Computational notebook: a two-helix minibinder against a CBS domain-containing protein

The target is a CBS domain-containing protein from Candidatus Desantisbacteria, possibly one domain of a longer chain.

Target sequence: MNNDNPILVSDVMDREVIFISPGTTLQELLKKFRGFHTFPVVPVVNKEGIMIGTISFRGLIEIFQTKGTSLIKGVPFLEKEEVDIFNLDIDEDAGVLFIAQDIMDAKFLHLDEDMPLEKAYTTMKINSVDRLPVTDKEGRLTGIIGVFDILLAIFEKKGLIK

Starting binder sequence, 82 residues: MTEEELEEIERLIQELYQALLIAIAKIVKRELKQKNGDGSVDEEEYKKLFEKARAKLYKIYQKALRKKREEYERERERERER

Predicted complex (target, then binder):
Amino acid sequence: MNNDNPILVSDVMDREVIFISPGTTLQELLKKFRGFHTFPVVPVVNKEGIMIGTISFRGLIEIFQTKGTSLIKGVPFLEKEEVDIFNLDIDEDAGVLFIAQDIMDAKFLHLDEDMPLEKAYTTMKINSVDRLPVTDKEGRLTGIIGVFDILLAIFEKKGLIK
Amino acid sequence: MTEEELEEIERLIQELYQALLIAIAKIVKRELKQKNGDGSVDEEEYKKLFEKARAKLYKIYQKALRKKREEYERERERERER
């Protein structure tokens, strides 16, 4: 039994996505998002347009966490849950020296343009994320989609929103 | 080893990379300050020296990540063949 005209990620995604290059300095990145209420997951894109990583709020602050605590075996919950932004060890030169390539997560989640929305939602739910970048078959960044965008599309299809 | 344990190790390797970058920045800056009698630092030279060190360390970091994932995948194959 076939689904009736499934809604695809490409039908809902925002094609105006903010991204940076791997050579973008930490200072440039922070200035780019000054005035935002939240720090989004920021795609890092090379010269060919291929997505090579992401930067998250957690990644920004982890670079300044105290060294050595991650080496303690048997206390994994403590490391993942105990980010204290008021006790970061901030190096004054990091803003001009560090670049996105130093901070990014090269193992990143993404969605395919032609993926059905139901699968996209499931992927987000399983991974406990609310926004993901979208790529084409060559790995080029083409958009970004959030869980709320998916919900709105479903509500529109079901007539809740006229 | 589980995939979650592998991912924690990969995160630790990245943390070590970042900590080494901070340490290198401090060492290069200190040496450049000693090079100048007034304690000043030529920012262009500082950036160039740091960028050279980053390039070398990044290759080591990427190799460490690749090697660890290859070891994990090899162990997973042995477990399937039992």

Nothing here has been tested at the bench: the structures and the effects on binding are all computed by a model.

Trial 1. Two mutations go into helix 1 of the starting design: tryptophan in place of Glu10 and glutamine in place of Glu15. Glu10 only grazes the target's Lys107, while Glu15 sits near the target's Glu62, negative charge facing negative charge. The pair is predicted to strengthen binding, and the design carrying both becomes the current lead. Trp10 now rests against Lys107, and Gln15 makes no lasting contact. The binder's Arg11 gains a salt bridge with Glu62, although Tyr46 gives up its hydrogen bond to the target's Asp93. Removing a like charge beside Glu62 probably helps, but the trial cannot divide the credit between the two mutations.

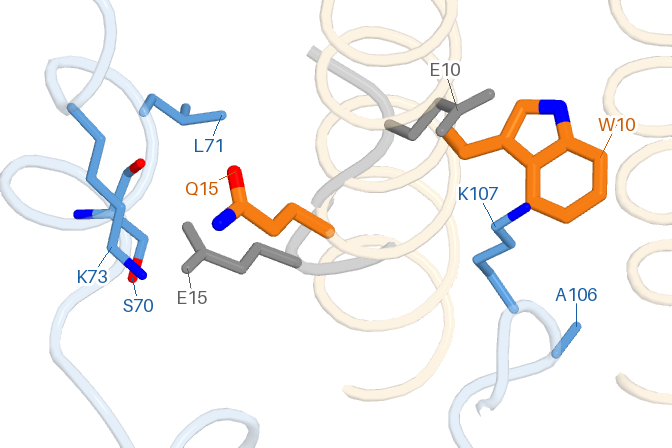
Close-up of trial 1, tryptophan in place of Glu10 and glutamine in place of Glu15, with old side chains gray, new ones orange and target residues including Leu71 and Lys107 blue. Dashes in these pictures mark polar contacts in a single prediction; the discussion ignores those that don't recur across predictions.

Trial 2. Tyrosine in place of Leu16, on helix 1, is paired with arginine in place of Tyr58, on helix 2. Leu16 has slight contact with the target's Leu71; Tyr58 lies against the target's Gln101. Together the mutations are predicted to weaken binding, so the current lead stays as it is. The direct contacts look no poorer: Tyr16 reaches Leu71 more fully and Arg58 still covers Gln101. What disappears is the salt bridge between the binder's Arg11 and the target's Glu62, which may be part of the cost.

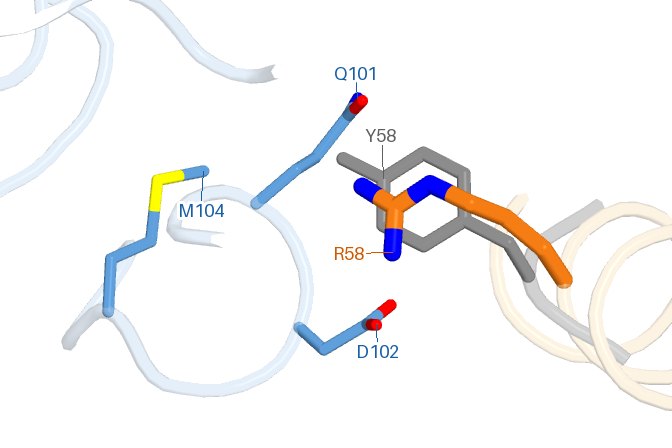
Close-up of arginine in place of Tyr58, from trial 2, with target residues Gln101, Asp102 and Met104.

Trial 3. On helix 2, tyrosine replaces Phe50 and leucine replaces Arg54. Phe50 packs against the target's Leu97 and Phe98. Arg54 does several jobs at once: a salt bridge with the target's Asp102, a hydrogen bond to the backbone of Leu97, and packing on Ile99 and Asp102. This version ranks far lower than the current lead, which is kept. The model no longer settles on a placement for the binder, so there are no new contacts to read. Leucine has no charge to offer Asp102, a likely part of the loss; the share due to Tyr50 is unknown.

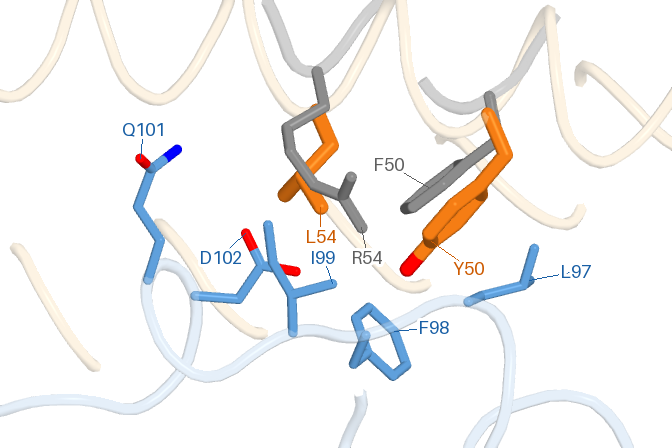
Close-up of leucine in place of Arg54 and tyrosine in place of Phe50, laid onto the earlier design's pose, with target residues Leu97, Phe98, Ile99, Gln101 and Asp102.

Trial 4. Aspartate takes the place of Glu7 on helix 1, and leucine the place of Lys47 on helix 2. Glu7 lies against the target's Lys107, and Lys47 lightly meets the target's Val96 and Leu97. The predicted effect on binding is close to nil, and the current lead is retained. Asp7 keeps its contact with Lys107 and adds a salt bridge, while Leu47 packs on Leu97. Against that, Arg11 loses its salt bridge with Glu62, and Gln14 its hydrogen bond to the backbone of the target's Met104. Gains and losses may simply offset each other.

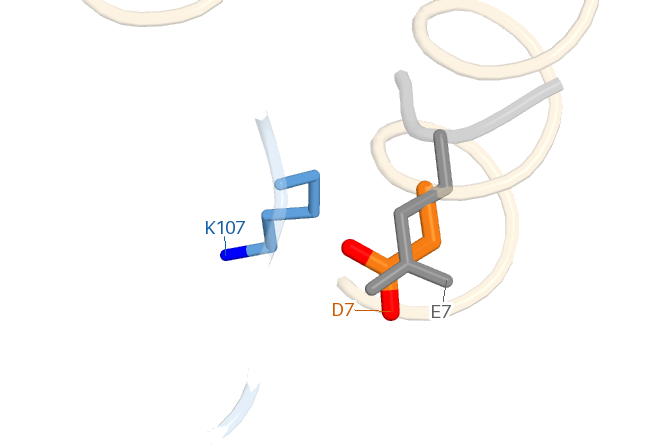
Close-up of aspartate in place of Glu7, from trial 4, with target residue Lys107.

Trial 5. Glutamate returns in place of Trp10, and lysine replaces Gln14, both on helix 1. Trp10 packs on the target's Lys107; Gln14 hydrogen-bonds to the backbone of Met104. The computed ranking hardly moves, and the current lead keeps Trp10 and Gln14. Glu10 finds no stable partner on the target. Lys14 preserves the bond to the Met104 backbone and adds a salt bridge with the target's Asp105, as suits a positive side chain beside an acid. That gain may make up for the lost tryptophan contact, though the pair cannot show it.

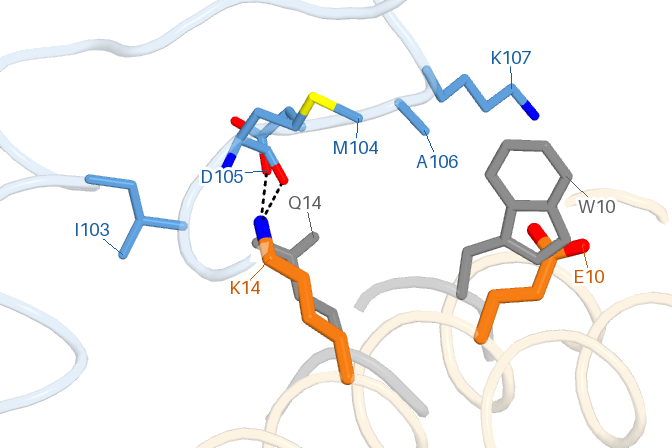
Close-up of lysine in place of Gln14 and glutamate in place of Trp10, with target residues Ile103, Met104, Asp105, Ala106 and Lys107.

Trial 6. A single mutation puts lysine in place of Tyr17, the helix 1 residue that hydrogen-bonds to the target's Asp102. It is expected to hurt, and the current lead stands. Lys17 hydrogen-bonds to the backbone of Gln101 instead, and the binder's Tyr58 picks up hydrogen bonds to Asp102 and to the backbone of Gln101 and Asp102. The contact list therefore does not readily explain the result. One possibility is that Tyr17's own bond to Asp102 is worth more than its replacements.

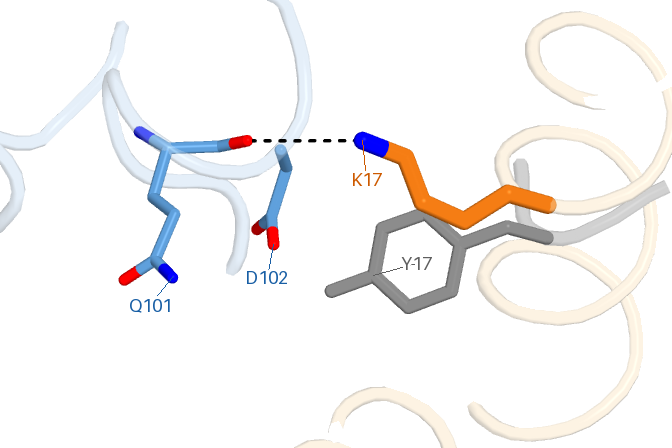
Close-up of lysine in place of Tyr17, with target residues Gln101 and Asp102.

Trial 7. Valine replaces Gln18, in the middle of helix 1. Gln18 packs on the target's Ile63 and hydrogen-bonds to the backbone of Asp102. The variant ranks level with the current lead, which does not change. The binder shifts in its modelled pose: Val18 packs on Ile63, Phe64 and Phe98, and Gln14 now bonds to the Asp102 backbone, while Ile22 leaves Ile63 and Phe50 leaves Phe98. Valine's nonpolar contacts probably compensate for the hydrogen bond that glutamine supplied.

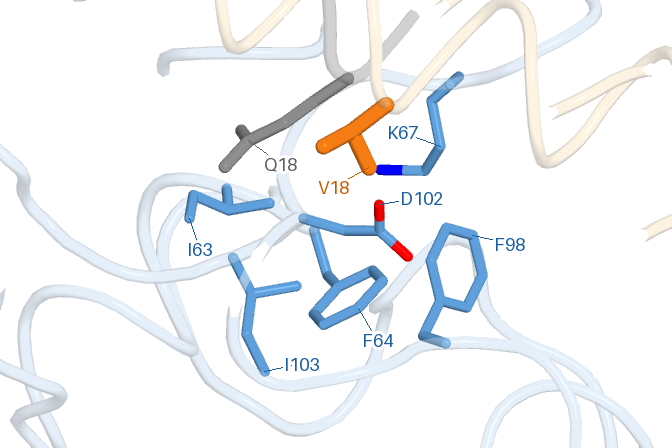
Close-up of valine in place of Gln18, with target residues Ile63, Phe64, Lys67, Phe98, Asp102 and Ile103.

Trial 8. Histidine goes in place of Leu21, a helix 1 residue that packs on the target's Asp102. The mutation is predicted to destabilize the complex severely, and the current lead is unchanged. No dependable placement emerges, so His21 has no contacts to report. The likely reason is that a more polar ring is a poor stand-in for leucine's compact, nonpolar side chain.

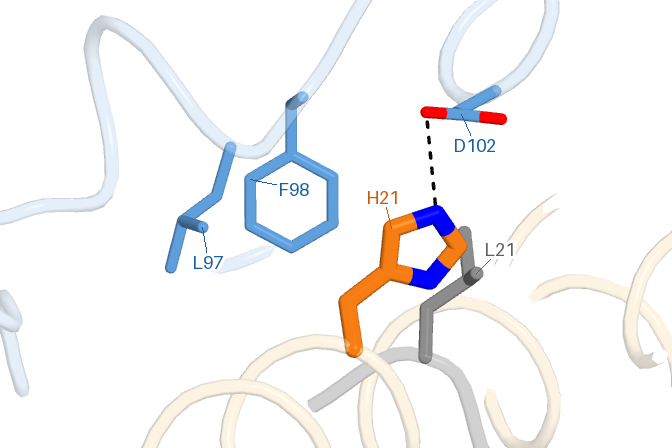
Close-up of histidine in place of Leu21, with target residues Leu97, Phe98 and Asp102.

Trial 9. Glutamate replaces Arg54, alone this time. The arginine is still the one that pairs with the target's Asp102, bonds to the Leu97 backbone and packs on Ile99. Binding is predicted to weaken greatly, and the current lead keeps its arginine. The model again loses a reliable pose. Charge offers a plain explanation: glutamate would set a negative group near Asp102, where a positive one had been.

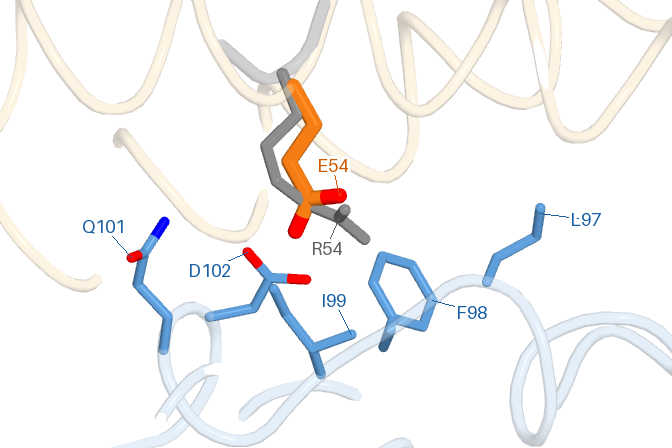
Close-up of glutamate in place of Arg54, laid onto the earlier design's pose, with target residues Leu97, Phe98, Ile99, Gln101 and Asp102.

Trial 10. Phenylalanine in place of Leu21 is combined with asparagine in place of Ala25, one turn further along helix 1. Leu21 packs on the target's Asp102, and Ala25 makes only marginal contact with Leu97. The double mutant ranks far worse, leaving the current lead in place, and its pose is unresolved. Phenylalanine is nonpolar but bulkier than leucine, and asparagine is larger and more polar than alanine; either could be poorly accommodated, and the trial does not say which.

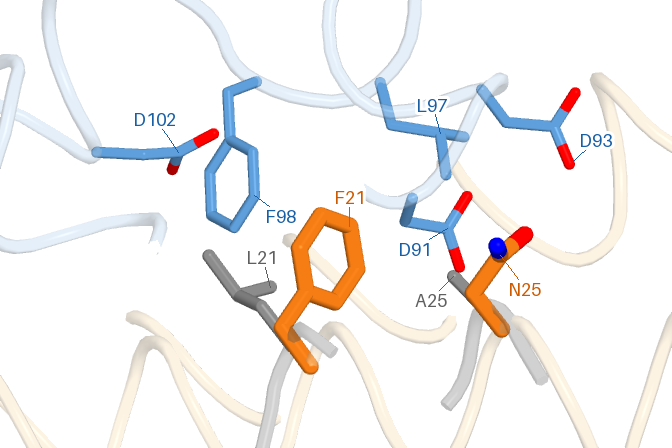
Close-up of phenylalanine in place of Leu21 and asparagine in place of Ala25, with target residues Asp91, Asp93, Leu97, Phe98 and Asp102.

Trial 11. Glutamate replaces Arg69, toward the end of helix 2. In the current lead Arg69 has no steady contact with the target. The mutation is predicted to stabilize the complex, and the current lead now carries Glu69 along with Trp10 and Gln15. Glu69 forms a salt bridge with the target's Lys107, the natural pairing of opposite charges and the probable source of the gain. Elsewhere, Ile22 comes to pack on the target's Phe64, and Glu7 lets go of Lys107.

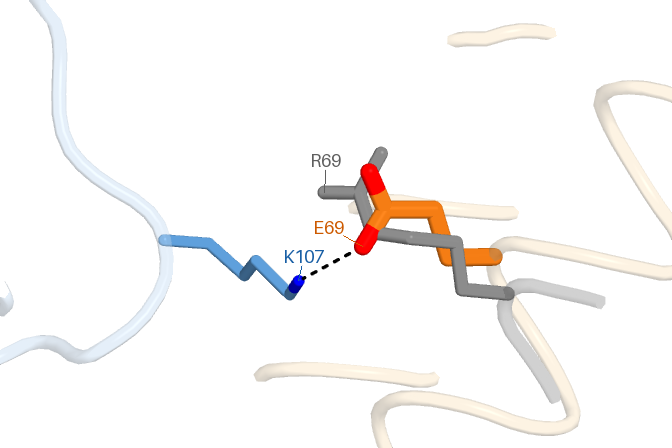
Close-up of glutamate in place of Arg69, with target residue Lys107.

Trial 12. Valine replaces Leu65 on helix 2, where the leucine lightly touches the target's Ala106 and Lys107. This trim is expected to hurt, and the current lead holds. Val65 retains only a faint contact with Lys107 and none with Ala106. A smaller side chain covering less of the target is the likely reason, though such light contacts explain the result only in part.

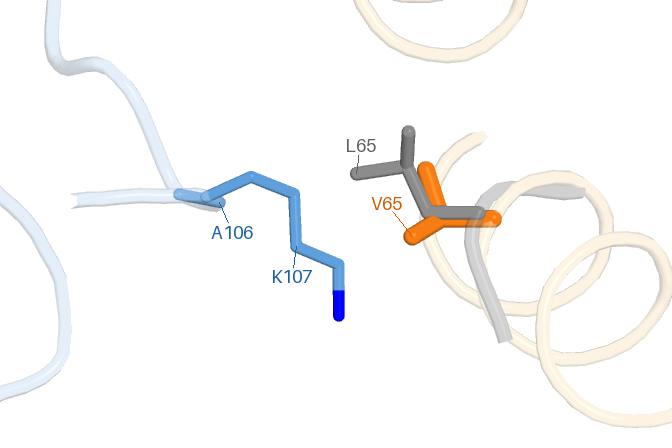
Close-up of valine in place of Leu65, with target residues Ala106 and Lys107.

Trial 13. Tryptophan replaces Arg54, whose salt bridge with Asp102, bond to the Leu97 backbone and packing on Ile99 are all present in the current lead. The variant falls far down the computed ranking, and Arg54 stays. The model gives no trustworthy position for Trp54. Tryptophan is large and can pack, but it carries no positive charge for Asp102, which probably matters most.

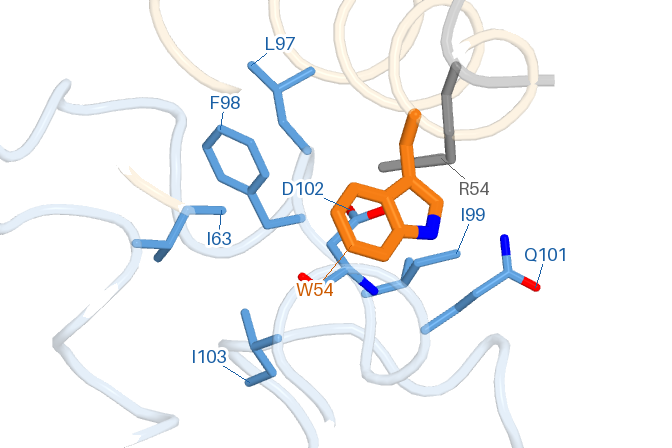
Close-up of tryptophan in place of Arg54, laid onto the earlier design's pose, with target residues including Leu97, Ile99 and Asp102.

Trial 14. Two helix 1 mutations arrive together: tryptophan in place of Tyr17, which hydrogen-bonds to the target's Asp102, and glutamate in place of Ala19, which just brushes Leu71. The complex is predicted to be strongly destabilized, so the current lead remains. Neither new side chain has a settled position. Losing the tyrosine's bond to Asp102 may contribute, as may placing a charge near nonpolar Leu71, but the two effects are not separated.

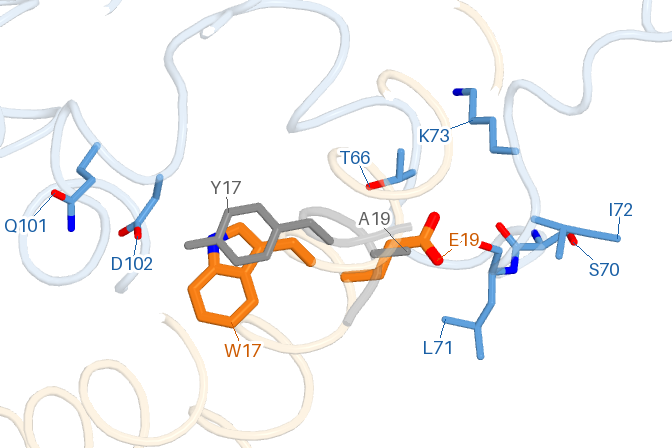
Close-up of glutamate in place of Ala19 and tryptophan in place of Tyr17, with target residues including Leu71, Gln101 and Asp102.

Trial 15. Alanine replaces Gln14 and histidine replaces Leu21. In the current lead Gln14 hydrogen-bonds to the target's Asp105, and Leu21 packs on Asp102. The pair ranks far below the current lead, which carries on unaltered, and no firm pose results. Histidine at 21 had a similarly large predicted cost by itself in trial 8, so it may account for most of this one; what Ala14 adds is unclear.

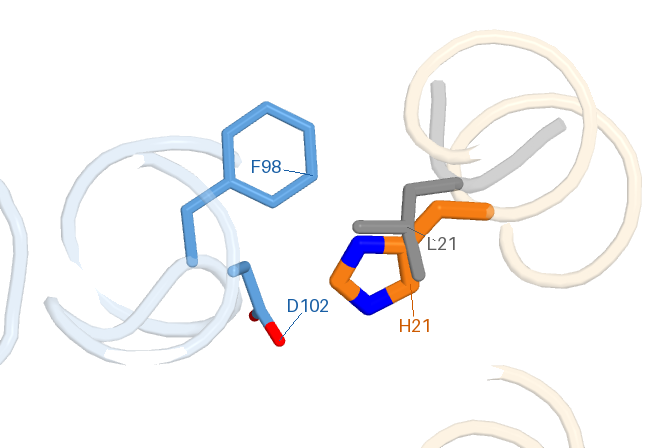
Close-up of histidine in place of Leu21, from trial 15, with target residues Phe98 and Asp102.

Trial 16. Glutamine replaces Tyr58, the helix 2 residue that lies against the target's Gln101. On its own this mutation is predicted to weaken binding by a large margin, and Tyr58 stays in the current lead. Gln58 still packs on Gln101, but Ile22 loses Phe64 and Lys29 loses its salt bridge with the target's Asp91. The missing aromatic ring is a plausible cause, yet the contacts at position 58 itself do not show why the drop is so large.

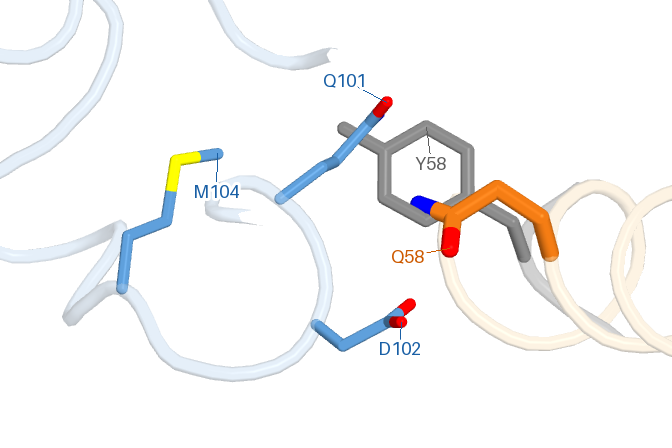
Close-up of glutamine in place of Tyr58, with target residues Gln101, Asp102 and Met104.

Trial 17. Aspartate replaces Leu21 and histidine replaces Tyr58, altering both helices at once. Leu21 packs on the target's Asp102 and Tyr58 on Gln101. The double mutant ranks much worse, the current lead is kept, and the model finds no convincing pose. Aspartate would bring a negative charge toward Asp102 in place of a nonpolar side chain, a likely source of trouble; the effect of His58 cannot be told apart from it.

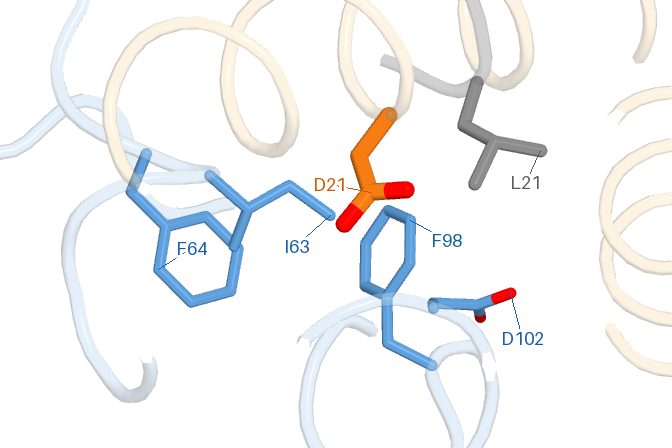
Close-up of aspartate in place of Leu21, laid onto the earlier design's pose, with target residues Ile63, Phe64, Phe98 and Asp102.

Trial 18. Lysine replaces Gln14 on helix 1, and aspartate replaces Arg66 on helix 2. Gln14 hydrogen-bonds to the target's Asp105; Arg66 has no steady partner. The combination is predicted to strengthen binding and becomes the current lead. Lys14 forms salt bridges with Glu62 and Asp105 and hydrogen bonds to the backbone of Ile103 and Met104, while Asp66 forms a salt bridge with Lys107. Ile22 loses its contact with Phe64. Both new side chains now face opposite charges, which probably underlies the gain, but their shares are not isolated.

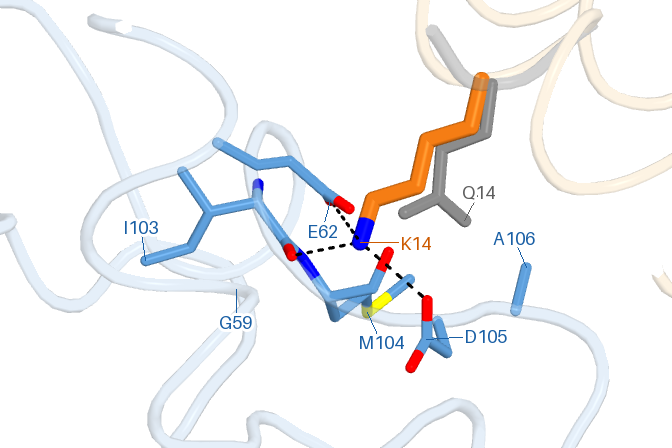
Close-up of lysine in place of Gln14, with target residues Gly59, Glu62, Ile103, Met104, Asp105 and Ala106.

The design from trial 18 is the overall best, and it ranks far better than the starting design. It carries five mutations: Trp10, Lys14, Gln15, Asp66 and Glu69.

Final binder sequence: MTEEELEEIWRLIKQLYQALLIAIAKIVKRELKQKNGDGSVDEEEYKKLFEKARAKLYKIYQKALDKKEEEYERERERERER

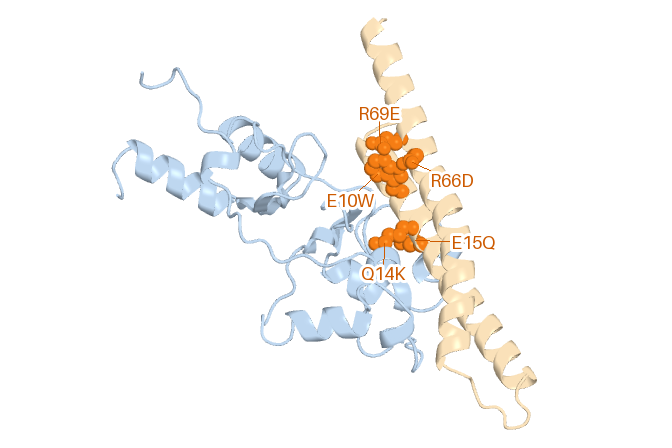
The whole final complex, with the target pale blue, the binder pale orange and the side chains that differ from the start shown as orange spheres.

What this target wants from a binder

The predictions favor a binder that matches charge closely around a nonpolar center. Position 54 needs arginine, which pairs with the target's Asp102 and also reaches Leu97 and Ile99. Glutamate and tryptophan there each carry a large predicted cost alone, and leucine does so alongside a second mutation. Position 21 favors leucine: histidine alone fares far worse, as do phenylalanine and aspartate in pairs. Tyrosine is the best choice tried at 58, where glutamine alone is very costly, and at 17, where lysine alone is moderately so. Leucine is preferred to valine at 65.

Lys107 on the target calls for acidic partners. Glutamate at 69 is supported by a trial of its own; aspartate at 66 is supported only together with Lys14. Lysine at 14 suits the acidic pair Glu62 and Asp105, but it made no difference when it came with the loss of Trp10, so its separate worth is open. Lys29 bridges the target's Asp91, Glu92 and Asp93 in the final model, and Phe50 packs on Leu97 and Phe98; neither has been tested by itself. Position 18 is more forgiving, accepting glutamine or valine about equally.

The main things to avoid are an acidic side chain facing Asp102, the loss of arginine's positive charge at 54, and changes to the leucine at 21. Placing glutamate near Glu62 also looks unwise, though the change that removed it came with another mutation.